The target was an RNA-binding protein from Alphaproteobacteria.

Target sequence: MSVAENRAERPRSRRSNAPMRRCIVSGDTLPRERLIRFAVGPDNIVVPDLSERLPGRGLWLTGRHDIVAQACASGSFRRAARRSVTPLVGPNGEELADLVDAQLAQRCLDALGMARRAGKLVVGFDQVRAALKNMAVPEGSKGKSAILLTAEDAADDGRNKLKALADRVAESGAALTQLALFDAKTMGGAVGREQFVHALVETDTAGAQLCAAMLRLAVYRGLAAPVNAGGSDVVPSNVVDME

Starting minibinder: MTEEELYEIKKKKVKTDKKKFKKHKDDDDDDDDDDDDDRDKLYKFYYELFEDFKEDVDKLQKKNGEGDKPRSHIMYMFYKMWQKIDDEEDEEDD

Computed backbone of the complex, before any changes:
Amino acid sequence: MSVAENRAERPRSRRSNAPMRRCIVSGDTLPRERLIRFAVGPDNIVVPDLSERLPGRGLWLTGRHDIVAQACASGSFRRAARRSVTPLVGPNGEELADLVDAQLAQRCLDALGMARRAGKLVVGFDQVRAALKNMAVPEGSKGKSAILLTAEDAADDGRNKLKALADRVAESGAALTQLALFDAKTMGGAVGREQFVHALVETDTAGAQLCAAMLRLAVYRGLAAPVNAGGSDVVPSNVVDME
Amino acid sequence: MTEEELYEIKKKKVKTDKKKFKKHKDDDDDDDDDDDDDRDKLYKFYYELFEDFKEDVDKLQKKNGEGDKPRSHIMYMFYKMWQKIDDEEDEEDD
């Protein structure tokens, strides 16, 4: 009988858990999906690692723009890496926190295009309004969740009309999140149109990538609180990160 | 040759080489400090790919009559390539 077979096996971590990591700025220990991994690349340059597959030791930060900016300003990467390191700077002098925002944004825009091609993205004021009306009745709302995406530059009239309808959808029991992440031209470019102001995506399997990407970007920009699988956190980061 | 053409050629090579190395990592991925020897091998591999990429970019810049790019810009290009490969692999698995 081998000694290895008699030992208690560690729980498998690959699919069923959210390993905890400690933010090098705040000291908070959080589920891995609430943080962003950074790696020390060649020439001691610190790079973002959103896919968590770059080689090297991981340096973890709470997934917020202000925390990444603070890490750069306070020398947190150097202290955690225990050597002289330099944060990645973009080709036009972009700071690391803005490079991360751009990457998260591009993932959202790529996912928008995929959702459109899959027929999962409802685009346009009238089409979104009709879809929301169908969700606002009890039979239409059952088991549904969706994100209402509104351009940052939307006119107040259209935004207010859809918000009122979206609130009715939420009262009927559907889970509806409202986000504004991009201007109309940027969203249009992602789906091969000149622009659009309103879109709706259901968060089912085909829309789940877009929704996860949008929520991650919203949290990064300070526009939303983090949400974990199962719907609970130990402590919301925006309450803990008040300093 | 354009910078985009060089990028696509290097991306294909890196993708192939990453897959060979990635098999070993996937068998035993635990993110604690006790696996530093495997991390050192993977870091050396990554660094060698970056240096090869930098050499080819420098050659292309000279052929085009352009000045050398800052090393941070080349690192940005390489990092974007690595992440694009990872994103494409995720799409293929779905």

Every structure and effect described here was computed rather than measured.

## M75Q/W82R

Both mutations fell in the binder's helix 3, where M75 lay against target P42, I45, V47 and L88, and W82 covered target L54 and P55. Predicted binding was greatly reduced, and the starting design remained the working design. The variant could not be placed reliably on the target. Polar side chains probably suited these nonpolar surfaces poorly, though either mutation could have been responsible.

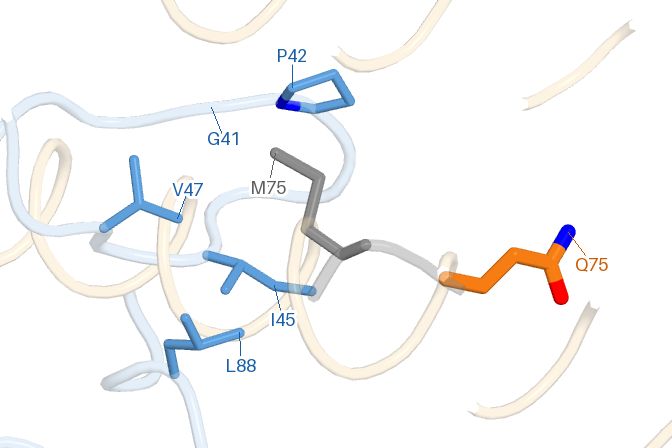
M75Q overlaid on the earlier pose near target P42, I45, V47 and L88, with the old side chain gray, the new one orange and target residues blue. Each close-up shows one of several predicted models, with close polar atoms joined by dashes; the description keeps to bonds found in a majority of the models.

## Y43F

Y43, in binder helix 2, touched target G41 and hydrogen-bonded to its backbone. Phenylalanine proved highly damaging in the prediction and was dropped. No dependable binding mode emerged. Since only a hydroxyl had been removed, the design seemed to need tyrosine's polar tip as well as its ring.

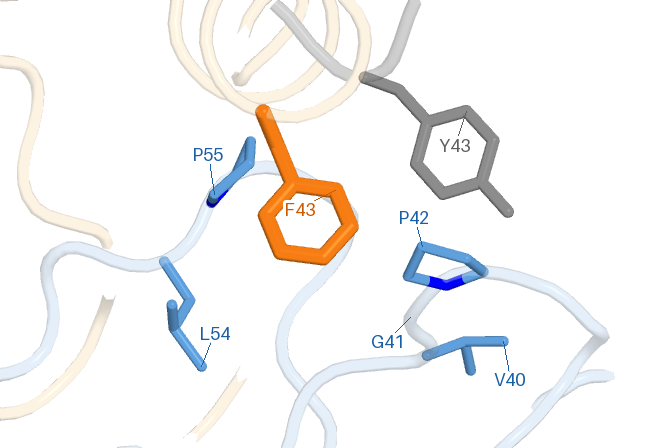
Y43F overlaid on the earlier pose, with target G41, P42, L54 and P55.

## Y76E

In helix 3, binder Y76 rested on target L88, P91 and L99. This variant underperformed badly in silico and was discarded, with its position on the target left uncertain. Glutamate probably failed because it put a charge against leucine and proline side chains, which cannot replace the water a carboxylate gives up.

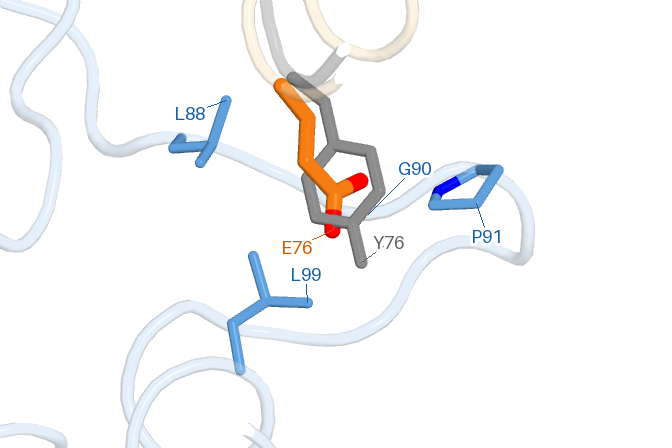
Y76E with target L88, G90, P91 and L99.

## Y46I/E89Q

Binder Y46, in helix 2, contacted target P42, L54 and P55, while E89, in helix 3, only grazed target R53. The pair was predicted to be very damaging and was not kept. The model found no convincing complex. A short, branched isoleucine may have been unable to span the surface the ring had covered, but the two mutations were not tested separately.

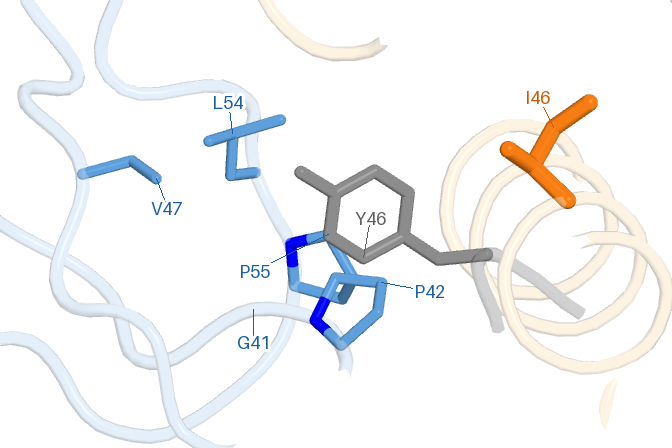
Y46I with target G41, P42, V47, L54 and P55.

## Y79E/D86E

Y79, in binder helix 3, packed against target V47, P48, L54, L88 and Q103, with hydrogen bonds to Q103 and the P48 backbone. Further along, binder D86 touched target S51 and R53, made a backbone hydrogen bond with R53 and sat near the like-charged target D49. Predicted binding fell sharply, so neither mutation was retained. No reliable pose remained. Putting a charge in the ring's largely nonpolar site seemed the likelier cause, although the longer acid at 86 may have contributed.

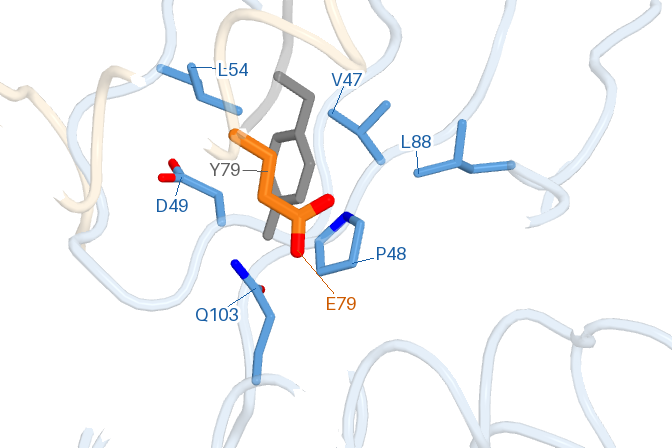
Y79E overlaid on the earlier pose, with target V47, P48, D49, L54, L88 and Q103.

## E89P

Binder E89 had only its marginal contact with target R53. The proline variant underperformed by a wide margin in silico and was set aside. Its docking was uncertain, which so slight a contact could hardly explain. Proline lacks a backbone NH and may have distorted the end of helix 3, near the binder residues facing target R53.

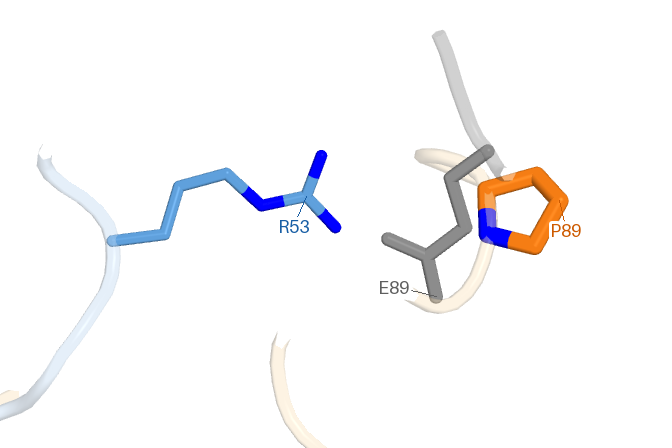
E89P with target R53.

## F50W

In helix 2, binder F50 leaned on target P42. Predicted binding was improved with tryptophan, and this variant became the working design. The pose shifted, and W50 kept the P42 contact while also touching target D43 and hydrogen-bonding to it. The indole probably suited this boundary between nonpolar and acidic surface because it offered both a broad ring and an NH donor.

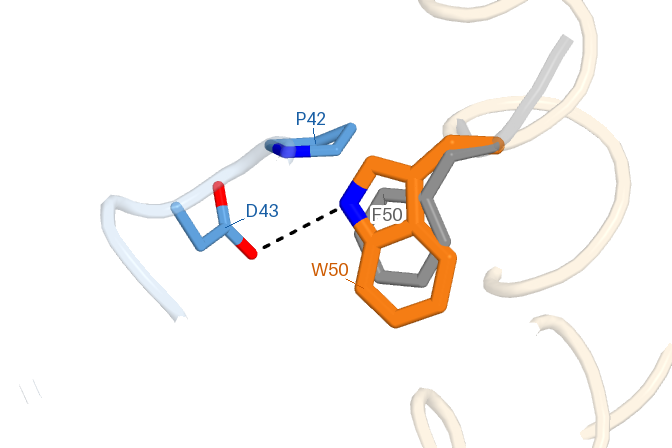
F50W with target P42 and D43.

## Y43I

In the shifted pose, binder Y43 lay on target P55. Isoleucine was predicted to be severely damaging and was rejected. As with phenylalanine, no trustworthy complex formed, which suggested that a nonpolar side chain alone was insufficient here. The contacts did not fully explain this preference for tyrosine, since the working design no longer showed its hydrogen bond to target G41.

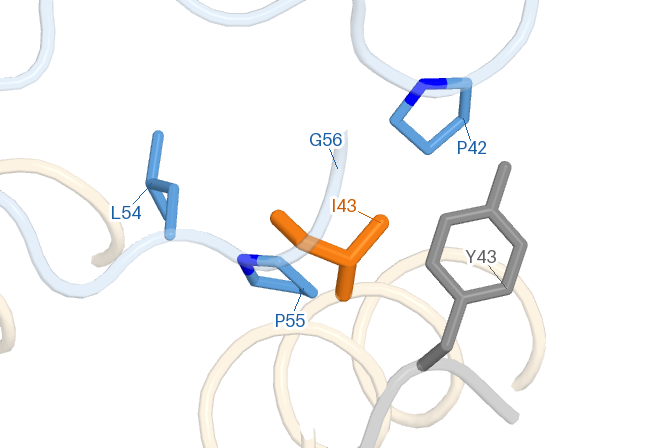
Y43I overlaid on the earlier pose, with target P42, L54, P55 and G56.

## K84E

K84, in binder helix 3, formed a salt bridge with target D110. The charge reversal outperformed the working design in silico and was carried forward. E84 had no consistent target contact. The pose moved, binder Y47 settled against target G41, and binder Q83 lost its hydrogen bond to target D49. The benefit may have come from this repositioning, as the local contacts did not account for it.

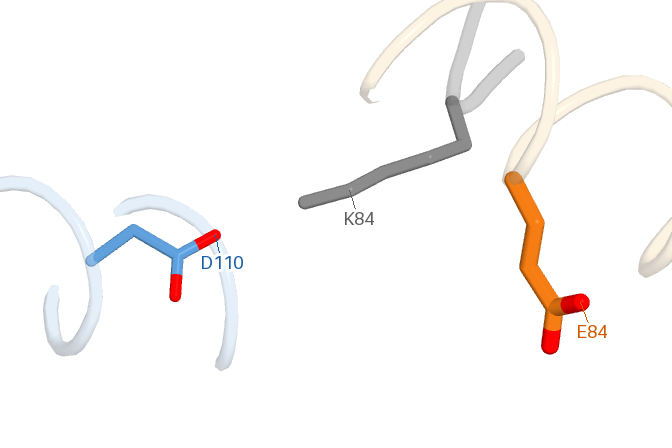
K84E with target D110.

## R39L

Binder R39, in helix 2, brushed target G56 and R57. Leucine reduced predicted binding, so arginine stayed. L39 made no lasting contact, the pose shifted, and binder Y79 came away from target L54. The cost was probably indirect, arising from looser packing at the center of the interface.

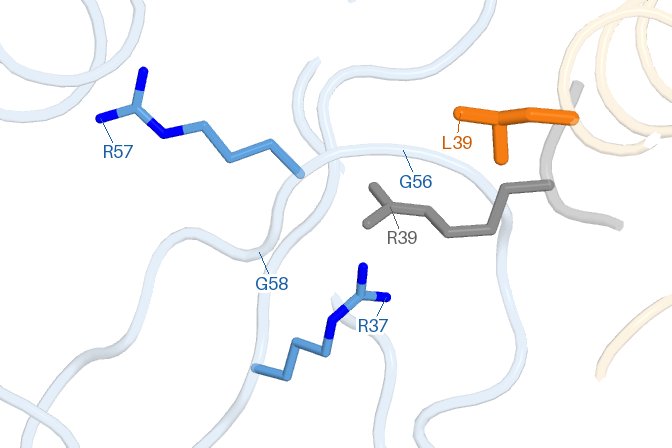
R39L with target R37, G56, R57 and G58.

## R71Y

R71, in binder helix 3, was salt-bridged to target D43. The variant underperformed in silico and was not adopted. Y71 hydrogen-bonded to D43 and touched both it and target I45, but a neutral hydroxyl was probably a poor substitute for a positive charge. Elsewhere, binder D86 gained contact with target S51, while binder Y47, W50 and S72 lost contacts with target G41, D43 and V89, respectively. Binder K18 and K23 also came near the like-charged target R53.

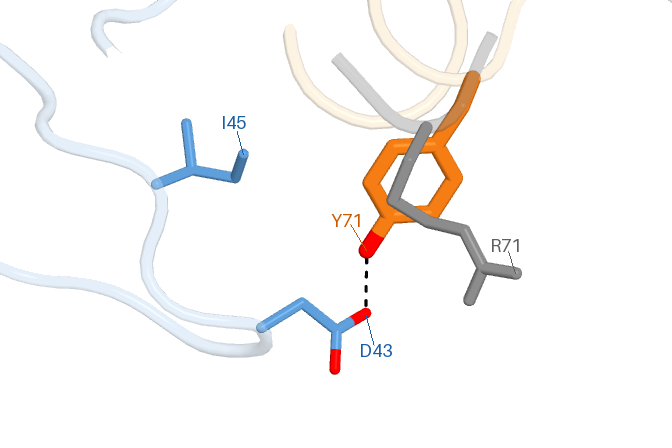
R71Y with target D43 and I45.

## K54Q

From helix 2, binder K54 made another salt bridge to target D43. Predicted binding was essentially unchanged, and the working design kept its lysine. Q54 hardly reached D43. This bridge appeared dispensable, perhaps because binder R71 and W50 already engaged the same aspartate.

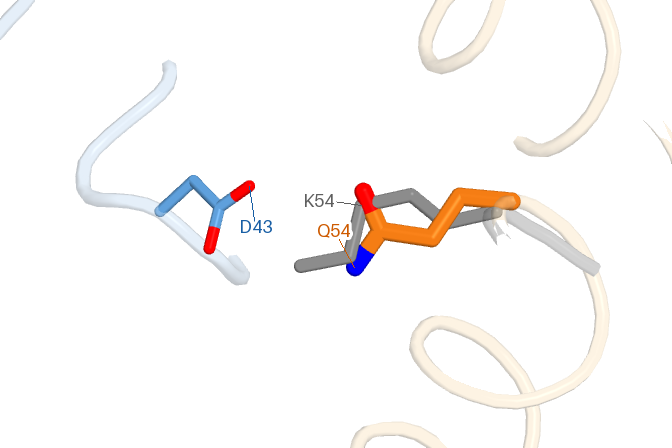
K54Q with target D43.

## D26Y/Y76F

D26, in a binder loop, had no regular target contact, while binder Y76 sat on target L88, P91 and L99. Together the mutations were predicted to be advantageous, and both entered the working design. Y26 packed against target R53, L54 and P55 and formed a backbone-to-backbone hydrogen bond with target E52. F76 kept the tyrosine's contacts and added target G90, though binder Y47 lost a hydrogen bond to the target G41 backbone. Either the new loop contact or the more hydrophobic ring could have produced the gain. Set beside Y76E, the result suggested that position 76 needed its ring but not its hydroxyl.

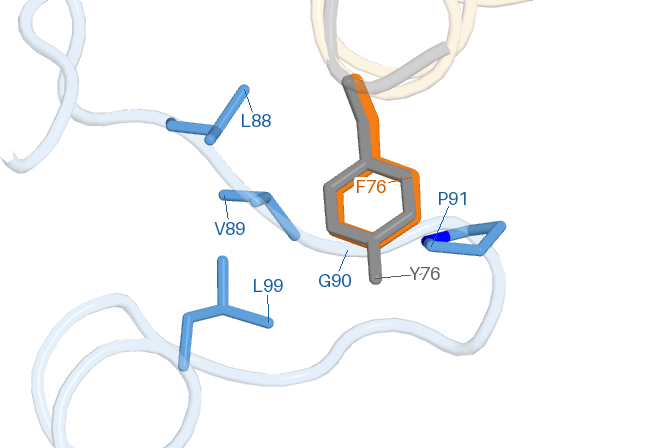
Y76F with target L88, V89, G90, P91 and L99.

## M75F

Binder M75 still occupied the patch formed by target P42, I45, V47 and L88. With phenylalanine, predicted binding was much reduced, and methionine was retained. F75 touched the same residues, but the pose shifted. Binder D27 lost a salt bridge to target R37, and binder S72 lost its hydrogen bond to the target V89 backbone. The rigid ring probably fitted less well than flexible methionine and displaced the binder.

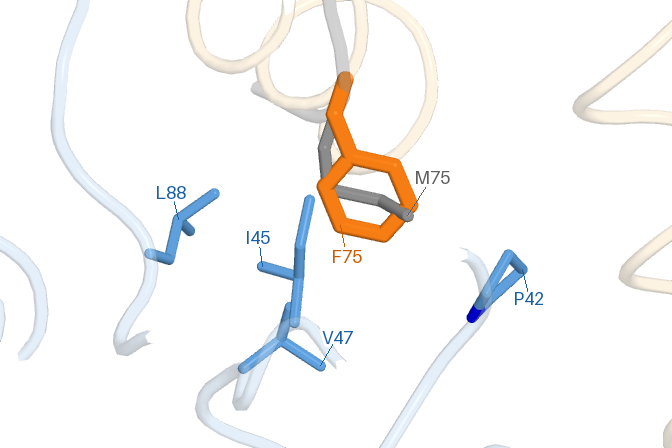
M75F with target P42, I45, V47 and L88.

## K25R

In the binder loop, K25 lay against target E52 and formed a salt bridge with it. Arginine was predicted to be tolerated but gave no clear gain, so it was not carried forward. R25 preserved both interactions while approaching the like-charged target R32, and binder D27 switched its salt bridge from target R37 to R32. Either positive side chain seemed adequate for E52.

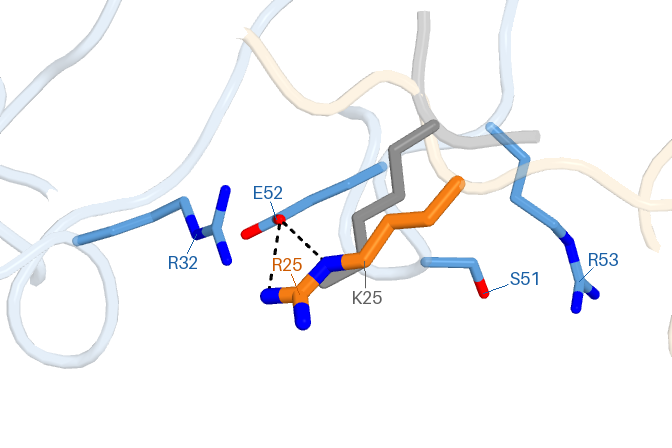
K25R with target R32, S51, E52 and R53.

## The resulting design

The best design carried D26Y/F50W/Y76F/K84E. It far outperformed the starting design in silico, and its interface was predicted with confidence.

Final sequence: MTEEELYEIKKKKVKTDKKKFKKHKYDDDDDDDDDDDDRDKLYKFYYELWEDFKEDVDKLQKKNGEGDKPRSHIMFMFYKMWQEIDDEEDEEDD

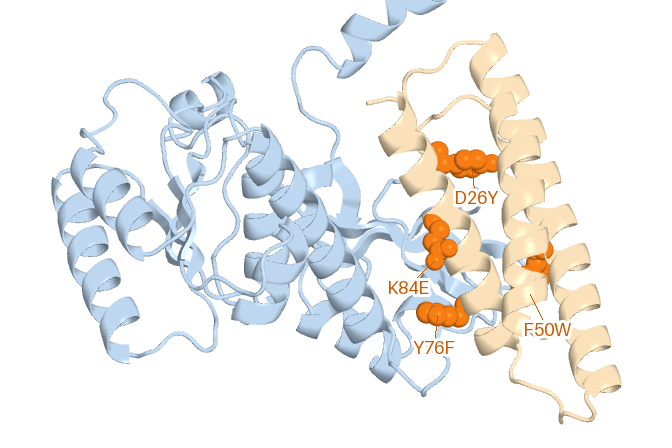
The final complex, with the target pale blue, the binder pale orange and side chains that differ from the start as orange spheres.

## What the predictions favored

The predictions favored close nonpolar packing across target P42, I45, V47, L54, P55, L88, P91 and L99. On the binder, this meant flexible methionine at 75, an aromatic ring at 76 and tyrosine at 43. Y46, Y79 and W82 also covered this surface, with Y79 adding hydrogen bonds, although each was replaced only alongside another mutation. Loop residue Y26 extended the coverage, but its own contribution was likewise not isolated.

Around that patch, the predictions favored complementary polar groups. Target D43 was best served by binder W50 and R71, with K54 optional, and target E52 accepted lysine or arginine at binder position 25. Binder acids met the target's arginines: D27 with R37, D29 with R21, and D86 and D90 with R53. Glutamate was preferred to lysine at 84 and arginine to leucine at 39, both apparently for indirect reasons.

The changes to avoid, by these predictions, were charged or polar replacements on the nonpolar patch, a bulky ring at 75, loss of tyrosine at 43 or of the positive charge at 71, and proline at 89 in helix 3.